# Reshaping a nanobody against the toxin HicA

Our target is the bacterial toxin HicA: MHVVARIDKTVAAMRNAPQNISYNDLHSVCVHFFGEPRQSGTSHAVFKTPWPGDPRVNIQKSKGGKAKPYQVRQVLKAIDKLNEEQT

Our starting binder is this nanobody: QVQLVQSGGGLVQAGGSLRLSCAASVRKFRIYIMGWYRQAPGKQRELVADITSNGNTEYADSGKGRFTISRDNAKNTVYLQMNRLKPEDTAVYYCHARLAGLPGNDAWGQGTQVTVSS

Folding the sequences together gives this model.
């Protein structure tokens, strides 16, 4: 369905083209995996992770409403770490 | 490794209500997308409803307006409230769990029979 399929599509797009991810889509993915941000504004958000240190989950909006590519890649590392801990 | 324990279901007259429950045996329940599927005799398993960690929901047209999915992350439990049941709702209902962005990680409950008599 639309909400569930959109999260899957966004994660796949993050892997494929991190430079092309909207901030709003990245924010939605982060909320799904890490919950509500512990700090946020209109153009940035900081999320809590269940581990100390890196990878951290911080996202910032770039011009054009896109997320910063290196933060997209950092979020992917955090998602992968979270999923691996489910084994 | 993910175990889904279903409860609820049974026989009910048309117009009646049932509430299905599913408890998940996982460490990080909140990151799972939870859902309910059903399979009627001679038909393929179909989505009924799903719900993300932040409570966003989607419903199949067949149950929209009559069925409500909800989750309690503190109890690792997802629910399906089914109201105004019809004979065509008769099916085996399955709890489902998956992680977004990780294909092939689906987990299924054993299923519970819901039978709606006319």
């Amino acid at each position: 369905m639309h909400v569930v399929a959109r999260i899957d599509k966004t994660v796949a797009a993050m892997r494929n083209a991190p430079q092309n991810i909207s901030y709003n889509d990245l924010h939605s993915v982060c909320v799904h995996f890490f919950g509500e941000p512990r700090q946020s504004g209109t153009s940035h958000a900081v999320f809590k992770t269940p581990w100390p240190g890196d990878p951290r989950v911080n996202i910032q909006k770039s011009k054009g409403g896109k997320a910063k590519p290196y933060q997209v890649r950092q979020v992917l590392k955090a998602i992968d770490k979270l999923n691996e801990e489910q084994t | 490794q993910v175990q889904l324990v279903q409860s609820g279901g049974g026989l009910v007259q048309a117009g009646g209500s049932l509430r299905l429950s599913c408890a998940a045996s996982v460490r990080k329940f909140r990151i799972y997308i939870m859902g309910w599927y059903r399979q009627a005799p001679g038909k393929q398993r179909e989505l009924v409803a799903d719900i993300t960690s932040n409570g966003n929901t989607e419903y199949a047209d067949s149950g929209k307006g009559r069925f409500t999915i909800s989750r309690d992350n503190a109890k690792n439990t997802v629910y399906l409230q089914m109201n105004r049941l019809k004979p065509e709702d008769t099916a085996v209902y399955y709890c489902h769990a998956r992680l977004a962005g990780l294909p092939g990680n689906d987990a299924w409950g054993q299923g519970t029979q819901v039978t709606v008599s006319s």

Numbering runs sequentially along each chain, not by an antibody scheme. The binder's CDR1 lies against target H32, F33, L82 and Q86, CDR2 reaches the target's N-terminus, and CDR3 meets target D8 and N83. Every structure and binding outcome here is computed, not measured. Each variant starts from, and is compared with, the best design so far.

## 1. Positions 32, 53 and 59

With Y32→E, S53→W and Y59→F, the modeled complex suggests looser binding. Binder Y32 rests on target Q86, S53 hydrogen-bonds to target H32, and Y59 only grazes target M1. The variant has no reliable placement. Losing the ring at 32 or crowding position 53 could be responsible.

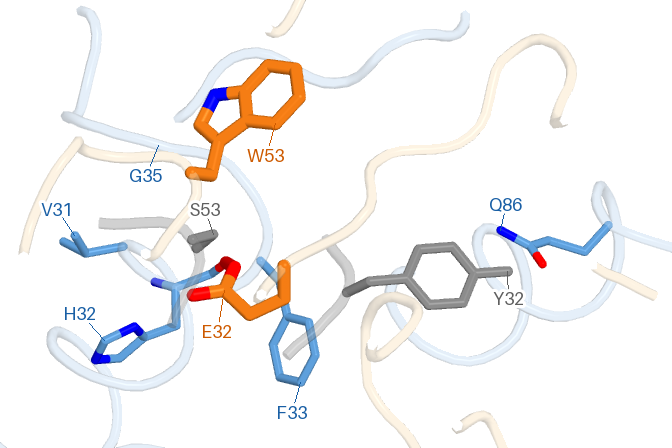
Y32→E and S53→W near target H32 and Q86, with old side chains gray, new ones orange and target residues blue. These views use one predicted model apiece and draw its polar contacts as dashes; the text goes by what most predictions agree on, which may be fewer bonds.

## 2. Positions 30 and 32

Next come R30→E and Y32→S, and predicted engagement wanes. Binder R30 hydrogen-bonds to the backbone of target F33 and leans on F34. Glutamate cannot donate that bond, and serine offers target Q86 little surface. These remain inferences, since the variant's position is uncertain.

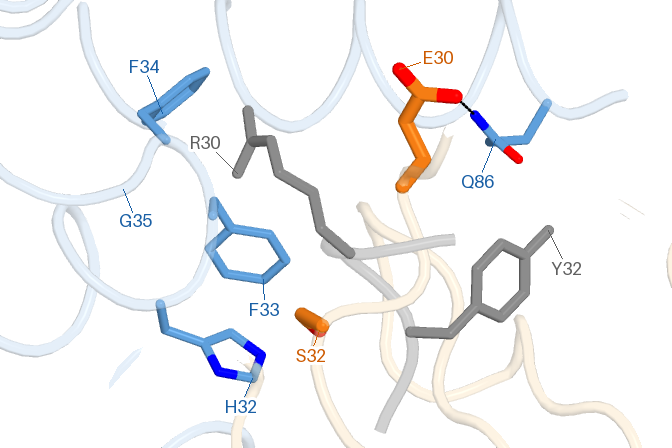
R30→E and Y32→S near target F33, F34 and Q86.

## 3. Positions 32 and 56

Given Y32→W and N56→L, the binder is predicted to bind better. Tryptophan keeps an aromatic face on target Q86 and adds a hydrogen bond to it. Leucine meets target V3, where asparagine had no steady partner. Either could help, and we keep both.

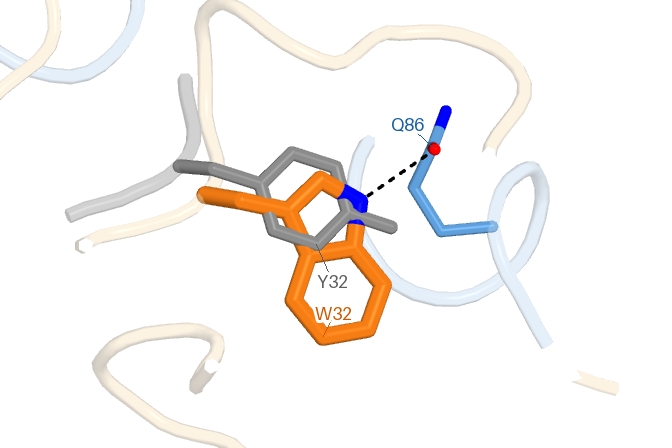
Y32→W beside target Q86.

## 4. Positions 27, 58 and 105

With R27→L, E58→F and N105→F, the complex is predicted to strengthen greatly. Binder F58 gives up glutamate's hydrogen bonds to the backbone of target V3 and V4, but still lies against H2 and V4. Binder F105 gains contact with target T87, while position 27 remains marginal. Added nonpolar packing may explain the gain, and all three go forward.

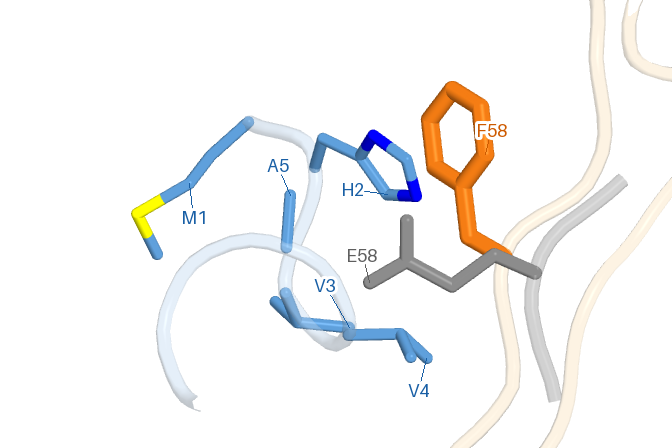
E58→F beside target H2, V3 and V4.

## 5. Positions 27 and 57

For L27→E with T57→S, computed affinity declines. Both positions only brush the target, yet binder K28 loses a backbone hydrogen bond to target Q86, and F58 leaves target V4. Glutamate at 27 may be repelled by nearby target E85.

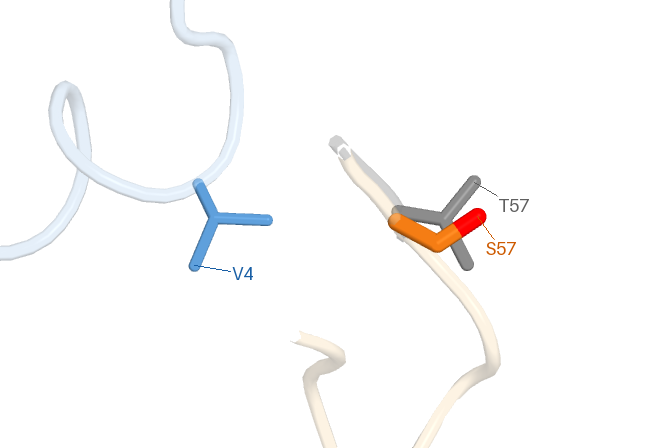
T57→S near target V4.

## 6. Positions 31 and 99

With I31→V and L99→P, engagement is expected to fade sharply. Binder I31 nestles among target F33, L82 and Q86, while L99 covers target N83 and Q86. No dependable arrangement emerges for the variant. Valine may underfill its site, or proline may distort CDR3.

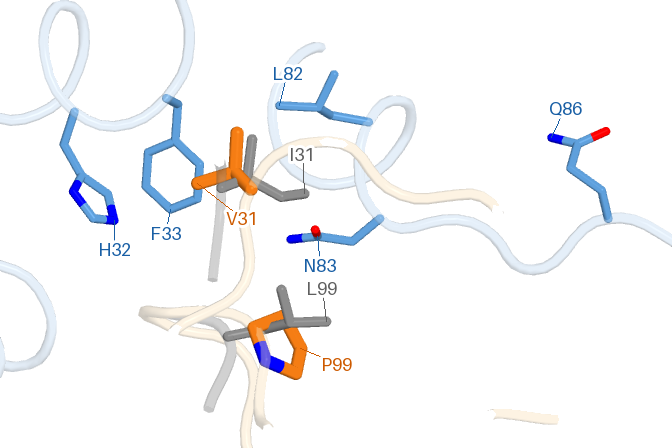
I31→V and L99→P near target F33, L82, N83 and Q86.

## 7. Positions 98 and 105

For R98→Y with F105→L, the model suggests much looser binding. Tyrosine hydrogen-bonds to target D8 but, being neutral, cannot reproduce arginine's salt bridge. Leucine loses steady contact with target T87, and several CDR2 residues slip off target V4.

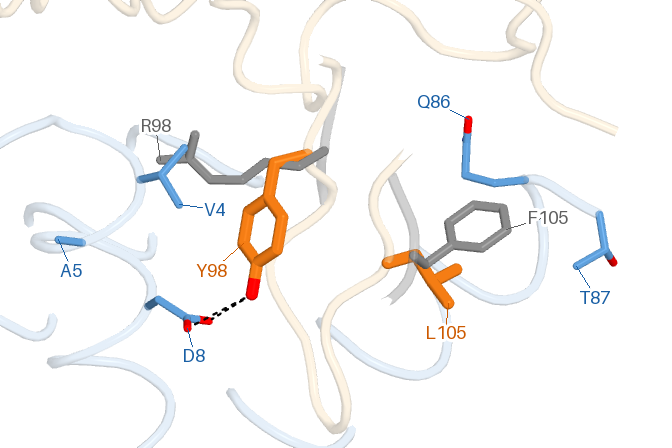
R98→Y and F105→L near target V4, D8 and T87.

## 8. Positions 58 and 105

With F58→L and F105→M, predicted engagement drops steeply. Leucine loses target H2 and only skims V4, while methionine still reaches target T87. Both replacements are hydrophobic, so that property alone seems insufficient. Ring shape may matter at one position or both.

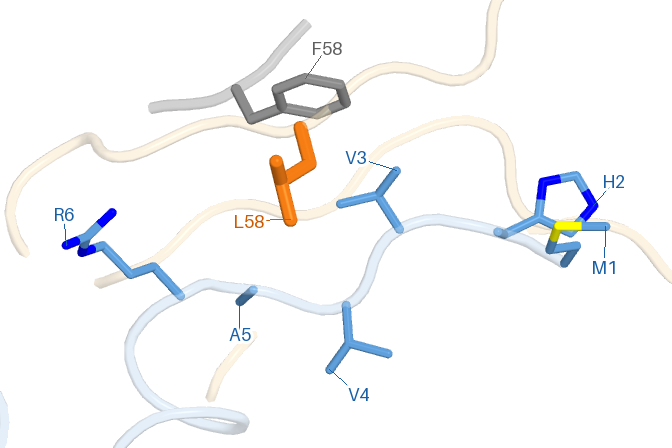
F58→L near target H2 and V4.

## 9. Positions 27 and 57

Given L27→R and T57→L, the binder is expected to bind better. The restored arginine hydrogen-bonds to the backbone of target E85, which leucine's side chain cannot do. Position 57 still only grazes target V3 and V4. Nearby, binder L56 trades those valines for target I7, F58 leaves V4, and binder T52 gains target H32. We carry both mutations forward without knowing their shares.

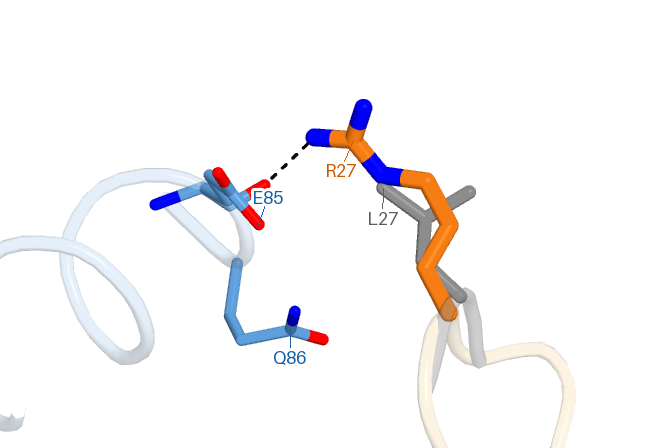
L27→R beside target E85 and Q86.

## 10. Positions 27 and 33

With R27→K and I33→H, the complex is expected to weaken greatly. Binder R27 bonds to target E85, and binder I33 sits against target V4 and H32. Lysine's shorter reach or histidine's polarity could disturb these contacts, but the variant's placement is too uncertain to tell.

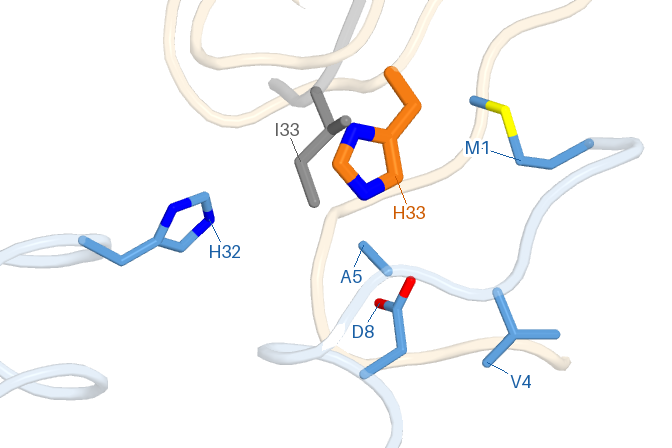
I33→H near target V4 and H32.

## 11. Positions 58 and 105

For F58→N with F105→E, computed affinity falls far. Asparagine keeps contact with target H2 and even adds a hydrogen bond, but glutamate loses target T87. The new bond apparently cannot make up for removing both rings.

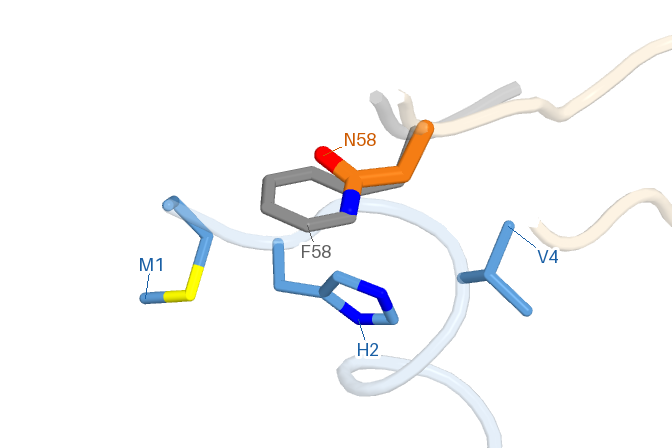
F58→N beside target H2.

## 12. Positions 32 and 33

With W32→R and I33→T, modeled engagement fades markedly. These mutations remove the ring on target Q86 and put a smaller, polar residue where isoleucine meets target V4 and H32. The model finds no convincing way to seat the variant, so the cause stays open.

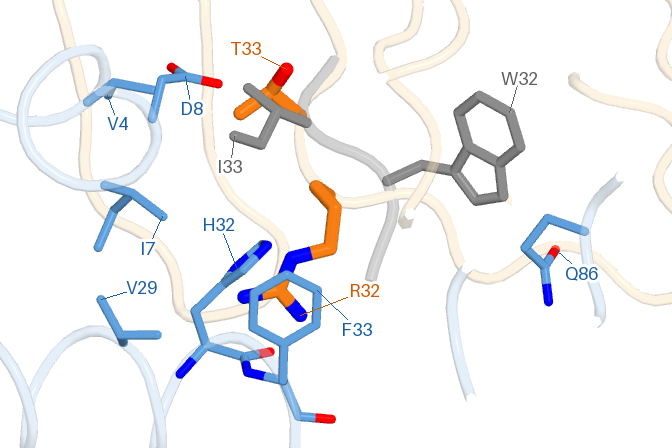
W32→R and I33→T near target V4, H32 and Q86, with the variant laid onto the earlier design's pose.

## 13. Positions 50 and 52

For D50→F with T52→A, the model suggests far looser binding. Phenylalanine touches target V4, as aspartate did. Alanine, however, loses V4 and hardly reaches target H32, and binder framework residue L47 leaves target H2. Perhaps the ring displaces its neighbors, or alanine leaves a gap.

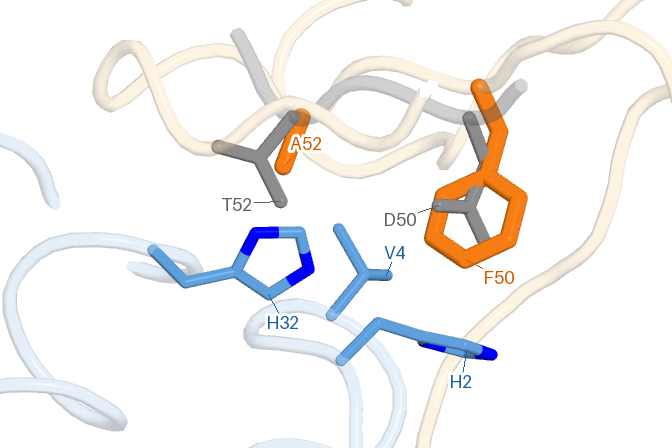
D50→F and T52→A near target H2, V4 and H32.

## 14. Positions 53, 98 and 102

With S53→D, R98→K and L102→I, predicted engagement wanes sharply. Lysine preserves the salt bridge to target D8, isoleucine still meets target N83, and aspartate loses only a faint touch on target H32. These local changes explain little. Elsewhere, binder W32 loses its packing on target Q86, and D50 and T52 leave target V4.

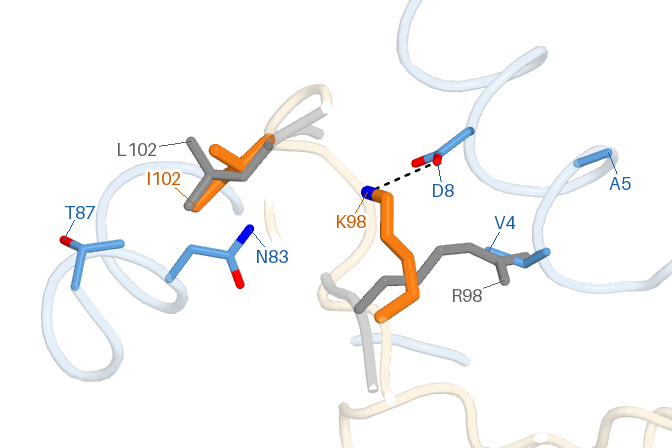
R98→K and L102→I near target V4, D8 and N83.

## 15. Positions 56, 57 and 58

Given L56→N, L57→T and F58→D, the binder is predicted to bind worse. Aspartate hydrogen-bonds along the backbone of target V3, V4 and A5, asparagine exchanges target I7 for V3, and position 57 stays peripheral. Backbone bonds here may not repay the loss of nonpolar side chains.

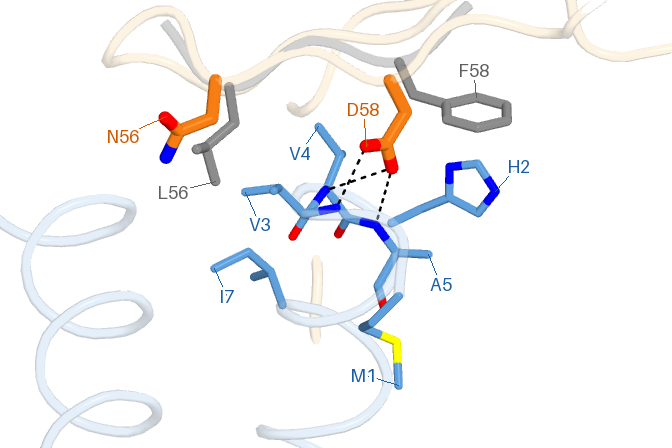
F58→D and L56→N near target V3, V4, A5 and I7.

## 16. Positions 58 and 98

With F58→H and R98→M, the complex is predicted to weaken substantially. Histidine keeps a ring on target H2 and also reaches M1. Methionine lies against target V4 and D8 but has no charge to pair with the aspartate. The lost salt bridge is a plausible, though unisolated, cause.

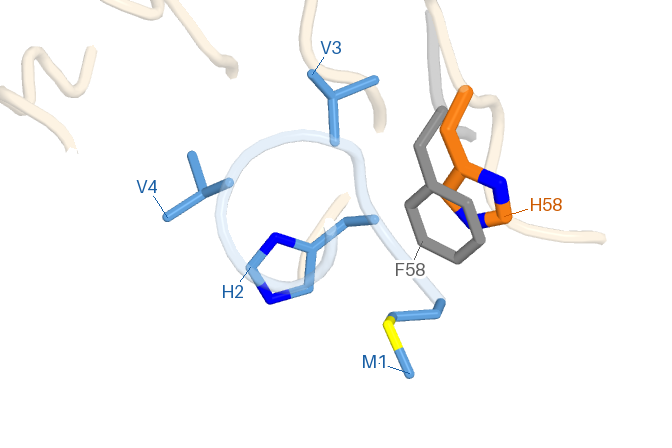
F58→H near target M1 and H2.

## What HicA asks of a binder

The best design overall is variant 9: QVQLVQSGGGLVQAGGSLRLSCAASVRKFRIWIMGWYRQAPGKQRELVADITSNGLLFYADSGKGRFTISRDNAKNTVYLQMNRLKPEDTAVYYCHARLAGLPGFDAWGQGTQVTVSS

It carries Y32→W, N56→L, T57→L, E58→F and N105→F. Its interface is modeled with confidence, and its predicted binding is far better than at the start.

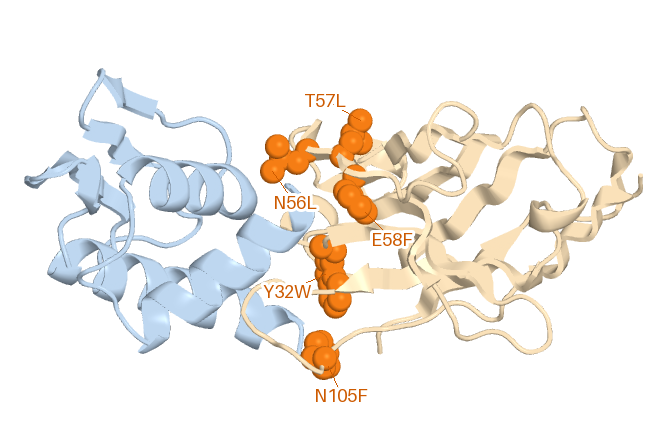
The final complex, with the target pale blue, the binder pale orange and side chains that differ from the start as orange spheres.

Because mutations always come in groups, these preferences are inferred. In CDR1, the predictions favor arginines at 27 and 30 that donate hydrogen bonds to the target backbone, isoleucines at 31 and 33 against target F33 and V4 respectively, and tryptophan at 32 on target Q86. In CDR2, they favor keeping D50 and T52 against target V4, with leucine at 56 on target I7 and phenylalanine at 58 on target H2. In CDR3, they favor arginine at 98 paired with target D8, leucines at 99 and 102 on target N83, and phenylalanine at 105 on target T87.

The predictions disfavor variants that make these hydrophobic positions smaller or more polar, trade the ring at 58 for hydrogen bonds, or replace R98, even when the charge is kept.